On the target, L-rhamnose mutarotase from an alphaproteobacterium, one arginine stands out. It sits in a long loop, and the starting antibody meets it with an acidic light-chain residue. Every structure and every binding effect described here is computed; none has been measured in a laboratory.

Target: MGDLGLHVSGFVLRVRPGKTEEYKRRHAEIWPEMLRALRASGVVSYDIFLNEPNRMVFGHLFRRHALDPNVPEDPVIIRWRGYMADVLEMAGDQPLREPLEHVFHMEFDTGVHPDAVRDA

Starting design: VH: QVQLVQSGAEVKKPGSSVKVSCKASGGTFSYYYISWVRQAPGQGLEWMGRIFPINGKTNYAQKFQGRVTITADESTSTAYMELSSLRSEDTAVYYCASSRIFFWFQFIGSGIWGQGTMVTVSS VL: DIQMTQSPSSLSASVGDRVTITCRASQGIYYFLAWYQQKPGKAPKLLIYDVFDLLTGVPSRFSGSGSGTDFTFTISSLQPEDIATYYCQQYLSSPYTFGGGTKVEIK

Folding the sequences together gives this model.
Amino acid sequence: MGDLGLHVSGFVLRVRPGKTEEYKRRHAEIWPEMLRALRASGVVSYDIFLNEPNRMVFGHLFRRHALDPNVPEDPVIIRWRGYMADVLEMAGDQPLREPLEHVFHMEFDTGVHPDAVRDA
Amino acid sequence: QVQLVQSGAEVKKPGSSVKVSCKASGGTFSYYYISWVRQAPGQGLEWMGRIFPINGKTNYAQKFQGRVTITADESTSTAYMELSSLRSEDTAVYYCASSRIFFWFQFIGSGIWGQGTMVTVSS
Amino acid sequence: DIQMTQSPSSLSASVGDRVTITCRASQGIYYFLAWYQQKPGKAPKLLIYDVFDLLTGVPSRFSGSGSGTDFTFTISSLQPEDIATYYCQQYLSSPYTFGGGTKVEIK
């Protein structure tokens, strides 16, 4: 288990020229089975941010575990990749992606300390 | 869990062919790329080619183009690599390896490897 | 084809040492780079993908960095079980070539 049980990932993708509105529409209409597949794969939360002038989308997701090569991939995710291929820029044999280095984490205590402090 | 189990060691004469099998179990074969990588004794890893079993599409390293054929049989969850016109320098351990597609955009290196098949080419 | 040049070809270090291995691509490969560990007589084991990301069960003393053409693999504190040959691999475009390997030994 990672530090509080979550593994964070950040990445950048690029949308093809003229495809930004279609990218947004497809996510607004995301398949219910895609949401179930993401949940089953261990995704806890997933935000996508758009920098439209540069056609960049920034993904920020939390998972319960680091990637486990022994866990089967859901066919729905593979089908979604094929569906999105015509709106994303490609690099060689794959969609261009830029993983981001995680450089800072902070979270506030939810109000319970393991050892309450008494007078010194 | 997906496991890759390869056929046993082979001794071959120069000029002949070898066909190595790679059987997947514990998962859906059709959703993995299967790659073949060889390693001559004391040498590094050499990528030979791959197949995407869903559609049978292959890519081969130029060095092996014309001598290697990679196939897959989805009904048996088995991939095959056939190398023809064998020479002594083809003596190597031949590995199959699976690369997963995780999330729509993650195509990563090979996370699951077979145990390897030693092919010895000698007269 | 994209050539991957790995250095050094071998190294020897003491337990607890920081070990650094480099890998250079003949053209830009963005972040499509993996690192493998291979122990004698065994198949390679994938440790790191997308330059930075560790697979489940890989100790945190292993790390990767870099982008574009220049990449670094680091073992922050070498352990006896880390005796192995390490390989980088690019997976931007076929053929998905490996580096020549770095053999790591303990004094």

That arginine is Arg97, and its salt-bridge partner is L:Asp50. The prefixes H: and L: mark the antibody's heavy and light chains, numbered sequentially along each chain; residues without a prefix belong to the target. The light chain mostly covers the loop from Ala91 to Glu101. CDR-H3 reaches a second loop, Ala66 to Glu73, and a largely hydrophobic patch that includes Phe11, Leu13, Leu38 and Trp80. Each mutant below is built on the reference, the best design so far, which at the outset is the starting design.

The edit L:F52I is in CDR-L2, where L:Phe52 lies against Pro99 and Glu101. The mutant ranks lower, so the reference stands. The model settles on no reliable pose, so new contacts cannot be read. Isoleucine lacks the flat aromatic ring, which may be what suits Pro99.

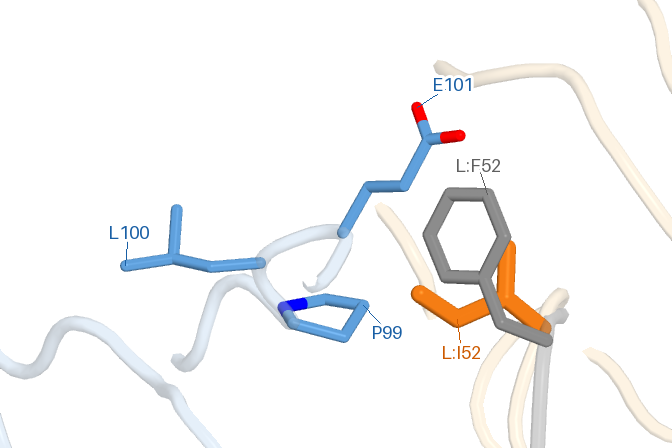
Close-up of L:F52I, with the old side chain in gray, the new one in orange and target residues Pro99, Leu100 and Glu101 in blue. Only one of the repeated predictions is pictured each time, with dashes for its possible hydrogen bonds; a bond that most other predictions lack is treated as absent in the text.

The next mutant combines H:F102H, H:F105V and L:Y96F. In the reference, H:Phe102 packs against Leu67 and its backbone hydrogen-bonds to Glu73; H:Phe105 covers Phe11 and Arg97; L:Tyr96 contacts and hydrogen-bonds to Asp93. Together the edits are computed to be unfavorable, and the reference is kept. Again no dependable pose emerges. One plausible reason is the loss of aromatic surface in CDR-H3, though the three edits cannot be separated.

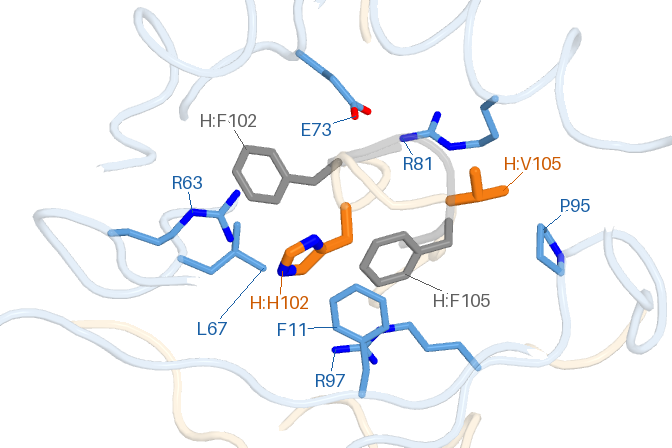
Close-up of H:F102H and H:F105V near Phe11, Leu67, Glu73 and Arg97.

Now H:I101V, L:Y91F and L:S94T are tried together. H:Ile101 packs on Glu73 and Arg81 and hydrogen-bonds to Glu73 through its backbone; L:Tyr91 and L:Ser94 use their backbones to reach Gln94 and Asp93. This mutant is less likely to bind, by the model, and is set aside. The pose is too uncertain to show new contacts. The old ones explain little, since none of these edits removes a backbone group.

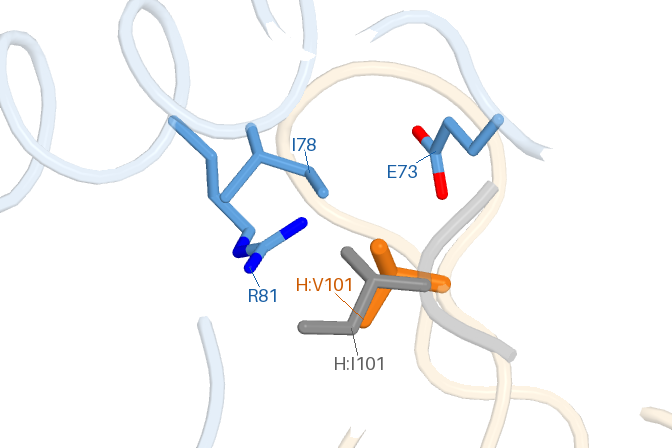
Close-up of H:I101V beside Glu73, Ile78 and Arg81.

Another mutant carries H:Y33V, H:F105W and L:Y91N. H:Tyr33 has no steady contact with the target, H:Phe105 packs on Phe11 and Arg97, and L:Tyr91 makes its backbone hydrogen bond to Gln94. Predicted binding is weaker, and the reference does not change. Without a trustworthy pose, the cause stays open; tryptophan may simply be too bulky for the space phenylalanine fills.

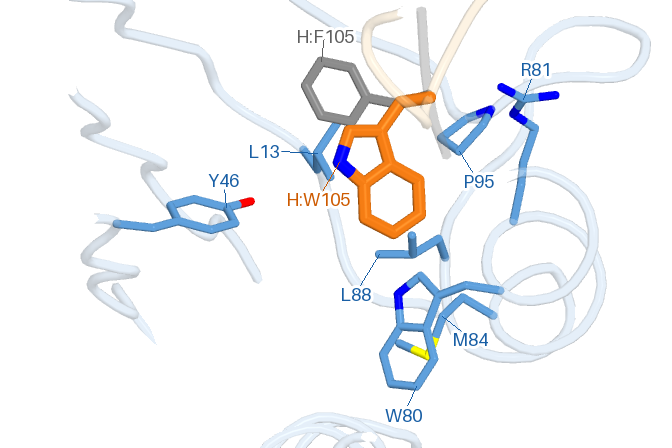
Close-up of H:F105W, drawn with Leu13, Trp80, Arg81 and Pro95 among the target residues.

In CDR-L2, L:Leu55 rests on Leu67 and Pro69, and the single edit is L:S55 in its place, written L:L55S. The model expects this to be damaging, and the mutant is dropped. No clear pose is found, but a small polar serine offers less greasy surface to two nonpolar neighbors, a likely reason.

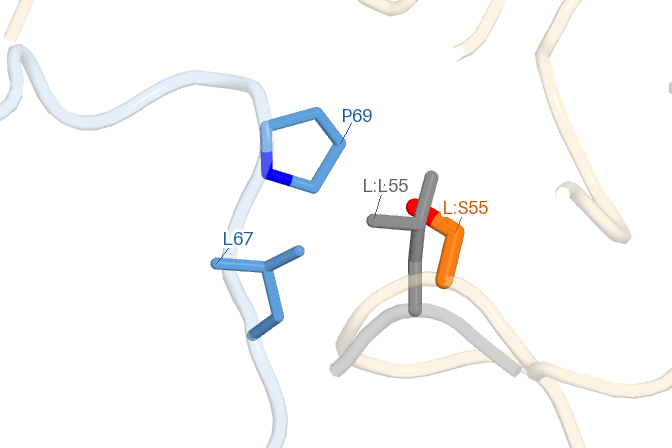
Close-up of L:L55S facing Leu67 and Pro69.

The edit H:R100Q is in CDR-H3. The side chain of H:Arg100 hydrogen-bonds to the backbone of Asp68 and Val71 and packs on Pro69 and Val71. Here the mutant ranks higher and becomes the reference. H:Gln100 hydrogen-bonds to the backbone of Pro69 and Val71 and still packs on Pro69. Glutamine seems able to serve this backbone without carrying a charge.

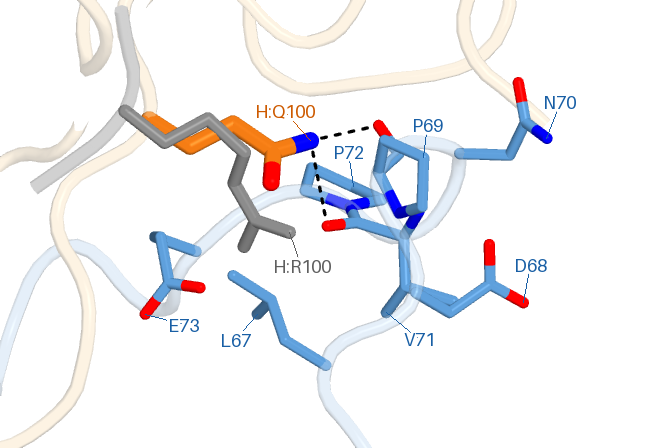
Close-up of H:R100Q along the loop holding Asp68, Pro69 and Val71.

On this new reference come H:I101W, H:Q106G and L:D53E. H:Ile101 now packs on Ile78 and Arg81, H:Gln106 contacts and hydrogen-bonds to Arg97, and L:Asp53 has no steady target contact. The combination is predicted to be advantageous and is carried forward. H:Trp101 covers Glu73 and Arg81, while H:Gly106 and L:Glu53 make only slight contact. Tryptophan's larger aromatic surface may help, but its share of the gain is not isolated.

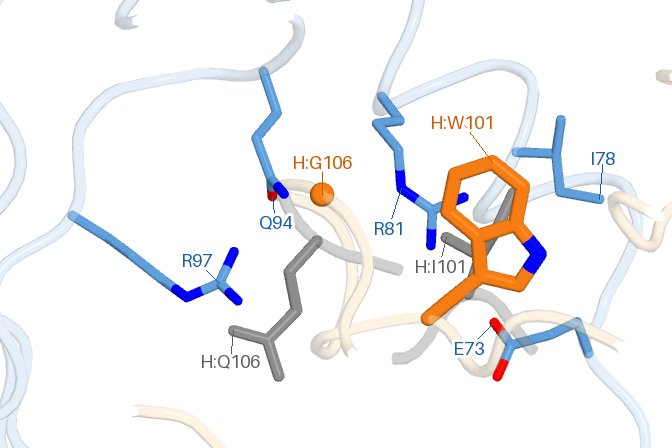
Close-up of H:I101W and H:Q106G around Glu73, Arg81 and Arg97.

Then H:I54S, in CDR-H2, joins H:G109P and H:G111A, in CDR-H3. H:Ile54 and H:Gly109 have no steady target contact, and H:Gly111 only grazes Pro69. By the model, this mutant is more likely to bind, and it replaces the reference. H:Ala111 now packs on Pro69, and H:Tyr32 gains a hydrogen bond to that residue's backbone. Alanine's methyl group plausibly adds nonpolar contact; nothing in the contacts explains the other two edits.

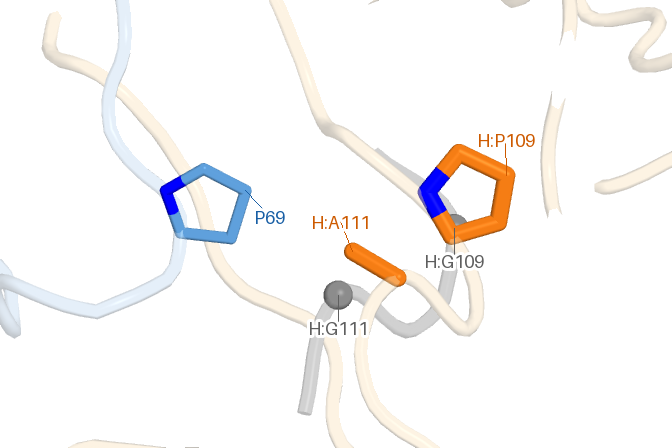
Close-up of H:G111A and H:G109P near Pro69.

The following mutant has H:W101P, H:F103D and L:L92P. H:Trp101 now packs on Arg81, Gln94 and Pro95. H:Phe103 is buried among Met34, Leu38, Tyr46 and Ile77, with a backbone hydrogen bond to Glu73. L:Leu92 packs on Ala91 and Gly92 and pairs backbone to backbone with Asp93. The trio ranks far lower and is rejected. H:Asp103 gains a salt bridge with Arg63, but a charge probably suits the hydrophobic patch poorly.

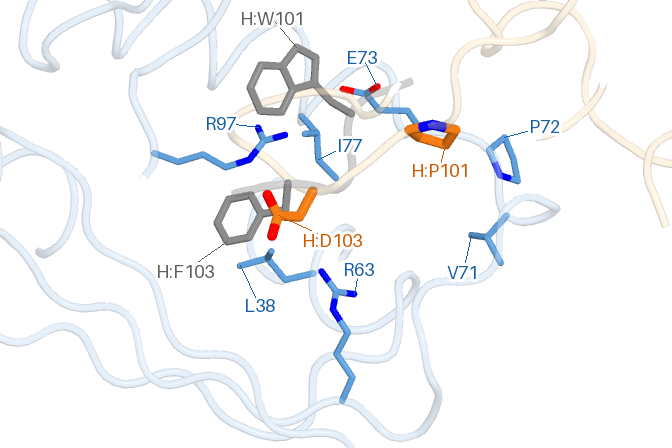
Close-up of H:F103D and H:W101P, with Leu38, Arg63, Glu73 and Ile77 among the residues shown.

H:W101D tests that tryptophan position alone, with the same contacts to Arg81, Gln94 and Pro95 at stake. It is computed to be unfavorable, so H:Trp101 remains. H:Asp101 forms a salt bridge with Arg81 but loses Gln94 and Pro95. The new charge pairing apparently does not repay the lost aromatic surface.

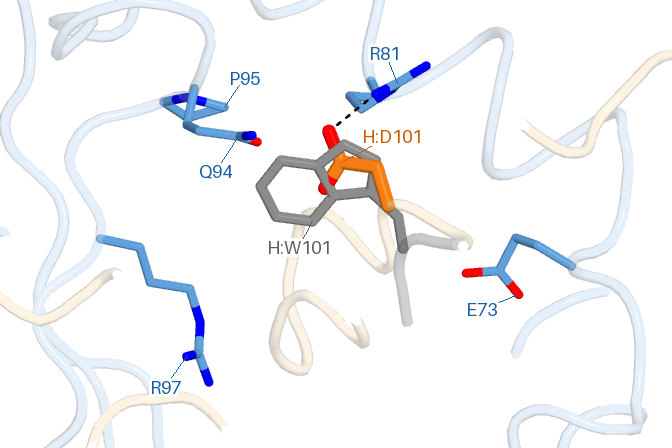
Close-up of H:W101D beside Arg81, Gln94 and Pro95.

Three CDR edits follow: H:Y32L, L:F32I and L:D50H. The side chain of H:Tyr32 hydrogen-bonds to the backbone of Pro69, Asn70 and Val71 and packs on Pro72; L:Phe32 touches Gln94; L:Asp50 holds Arg97 and packs on Pro99. Predicted binding is much weaker, and the reference stays. H:Leu32 has no steady contact, L:Ile32 has only faint ones, and L:His50 keeps Pro99 but not the salt bridge. Lost polar and charged contacts are the likeliest common thread.

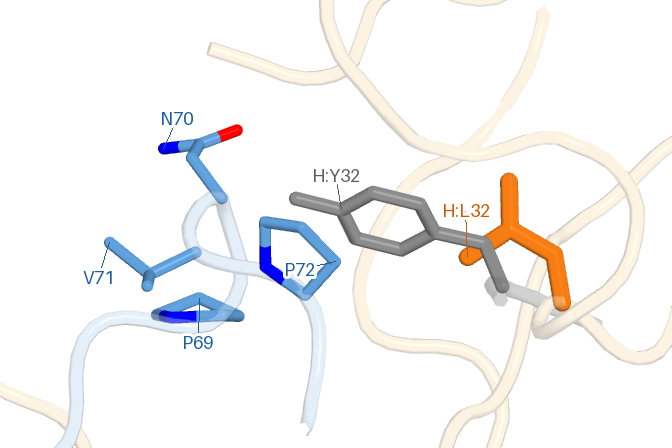
Close-up of H:Y32L at Pro69, Asn70, Val71 and Pro72.

H:P109G, L:Y30N and L:E53D are combined next. H:Pro109 and L:Glu53 have no steady contact, whereas L:Tyr30 packs on Ala91 and Leu96. The mutant is predicted to be strongly damaging and goes no further. The pose shifts, and L:Asn30 barely reaches Leu96. Asparagine's smaller, more polar side chain may cover these nonpolar residues poorly, but the other edits could contribute.

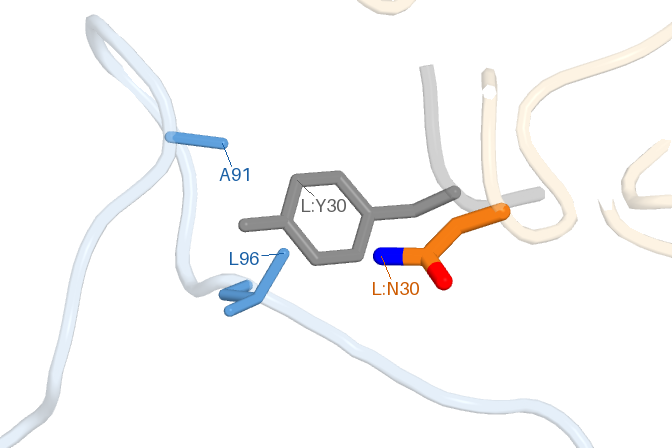
Close-up of L:Y30N against Ala91 and Leu96.

H:F52L, H:F105Y and L:S94V make up another mutant. H:Phe52 only brushes Ile78; H:Phe105 now packs on Ser9, Leu61, Arg63 and Leu67; L:Ser94 keeps its backbone hydrogen bond to Asp93. It ranks far below the reference and is discarded. In a shifted pose, H:Tyr105 hydrogen-bonds to Arg63 but loses Ser9 and Leu61, and L:Val94 loses Asp93. The added hydroxyl may fit this partly nonpolar setting less well.

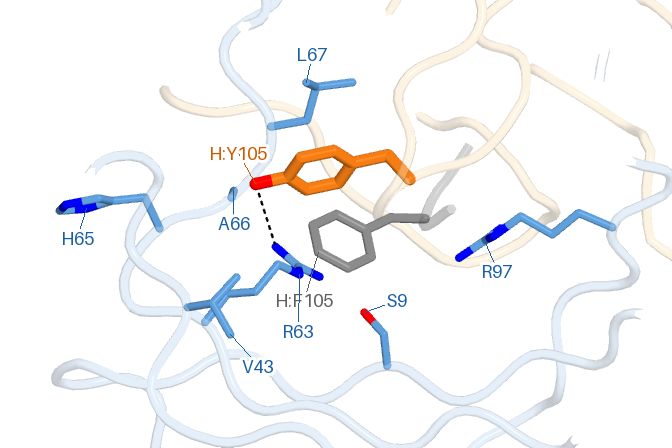
Close-up of H:F105Y, with Ser9, Arg63, Leu67 and Arg97 among the residues shown.

H:F102L and H:F103D are paired with L:D50Y. H:Phe102 packs on Leu67 and Asp68, H:Phe103 fills its mostly hydrophobic surroundings, and L:Asp50 bridges to Arg97. The model makes this mutant far less likely to bind, and the reference holds. The pose moves: H:Leu102 keeps only Leu67, H:Asp103 now pairs with Arg97, and L:Tyr50 hydrogen-bonds to Gln94. Putting a charge in place of H:Phe103 is again a probable cost, not an isolated one.

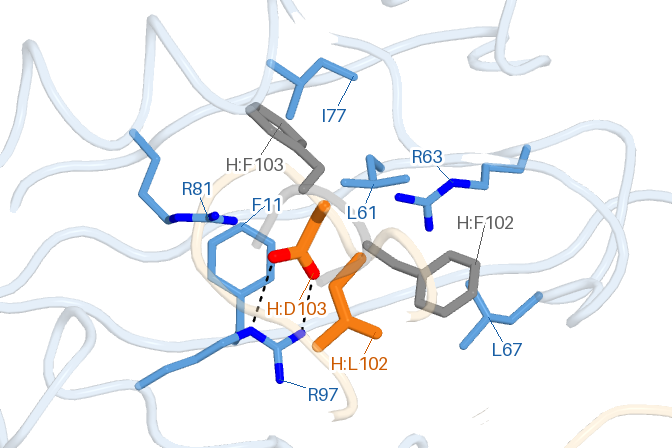
Close-up of H:F103D and H:F102L near Leu61, Leu67, Ile77 and Arg97.

With H:F102T, H:F105Y and H:F107L, three CDR-H3 phenylalanines change at once. H:Phe102 packs on Leu67 and Asp68, H:Phe105 on Ser9, Leu61, Arg63 and Leu67, and H:Phe107 lightly touches Gln94 and Arg97. The set is computed to be highly unfavorable and is not adopted. The pose shifts; H:Thr102 retains Leu67, while H:Tyr105 packs only on Arg97. Reduced hydrophobic contact is a reasonable explanation.

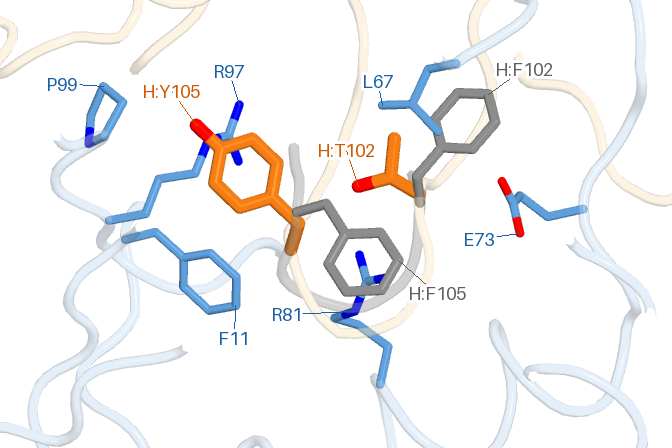
Close-up of H:F105Y and H:F102T, with the old binder laid onto the new pose, near Phe11, Leu67, Glu73 and Arg97.

H:Y31K and H:Y32F, in CDR-H1, are made with L:L55P. H:Tyr31 packs on Pro75 and Ile78, H:Tyr32 has its hydrogen bonds to the backbone of Pro69, Asn70 and Val71, and L:Leu55 no longer has a steady contact. This mutant ranks lower, leaving the reference unchanged. The pose shifts, H:Lys31 loses Pro75, H:Phe32 keeps only Pro72, and L:Pro55 gains Pro69. Without its hydroxyl, residue H:32 cannot make those side-chain hydrogen bonds, a likely part of the loss.

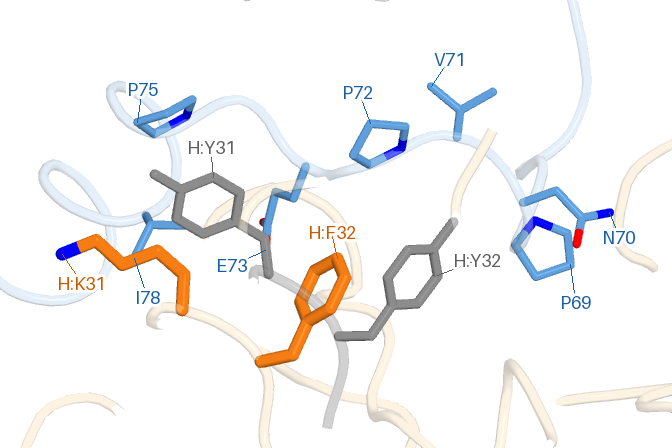
Close-up of H:Y32F and H:Y31K, with Pro69, Asn70, Pro72, Pro75 and Ile78 among the residues shown.

The best design is therefore the reference set by H:I54S, H:G109P and H:G111A, which also carries H:R100Q, H:I101W, H:Q106G and L:D53E. It is predicted to bind far more strongly than the start.

Final design: VH: QVQLVQSGAEVKKPGSSVKVSCKASGGTFSYYYISWVRQAPGQGLEWMGRIFPSNGKTNYAQKFQGRVTITADESTSTAYMELSSLRSEDTAVYYCASSQWFFWFGFIPSAIWGQGTMVTVSS VL: DIQMTQSPSSLSASVGDRVTITCRASQGIYYFLAWYQQKPGKAPKLLIYDVFELLTGVPSRFSGSGSGTDFTFTISSLQPEDIATYYCQQYLSSPYTFGGGTKVEIK

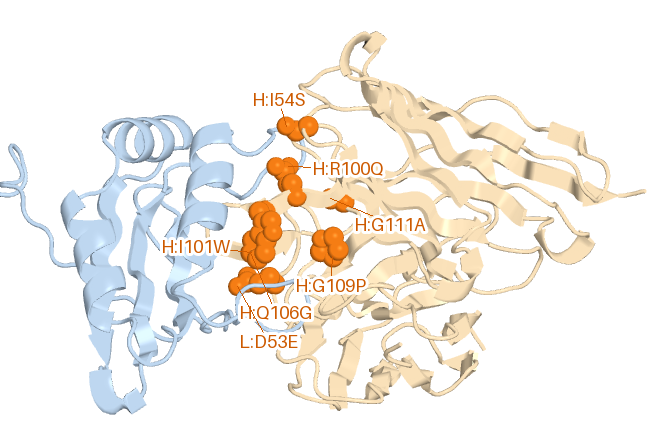
The whole final complex, with the target in pale blue, the binder in pale orange and the side chains that differ from the start as orange spheres.

For this target, the predictions favor a CDR-H3 rich in aromatic side chains. H:103 is best kept as phenylalanine among Met34, Leu38, Tyr46 and Ile77: aspartate there appears only in badly ranked mutants, even when it finds an arginine. Phenylalanine is also the safer choice at H:102 and H:105, though every alternative was tried in company. At H:101, a large aromatic is favored over aspartate, which loses on its own.

The Pro69 to Val71 backbone wants polar side chains that can hydrogen-bond: glutamine at H:100, which outranks arginine by itself, and tyrosine at H:32, where leucine and phenylalanine both come with losses. Alanine at H:111 adds contact with Pro69, but its separate value is unknown.

On the light chain, the predictions support phenylalanine at L:52 over isoleucine and leucine at L:55 over serine, each tested alone. They also lean toward aspartate at L:50 to pair with Arg97, and tyrosine at L:30 against Ala91 and Leu96, with less certainty because those edits were grouped. What to avoid, then, is trading buried aromatic surface for charge, or giving up the polar contacts to the Pro69 loop and Arg97. A new salt bridge alone does not make up for such losses here.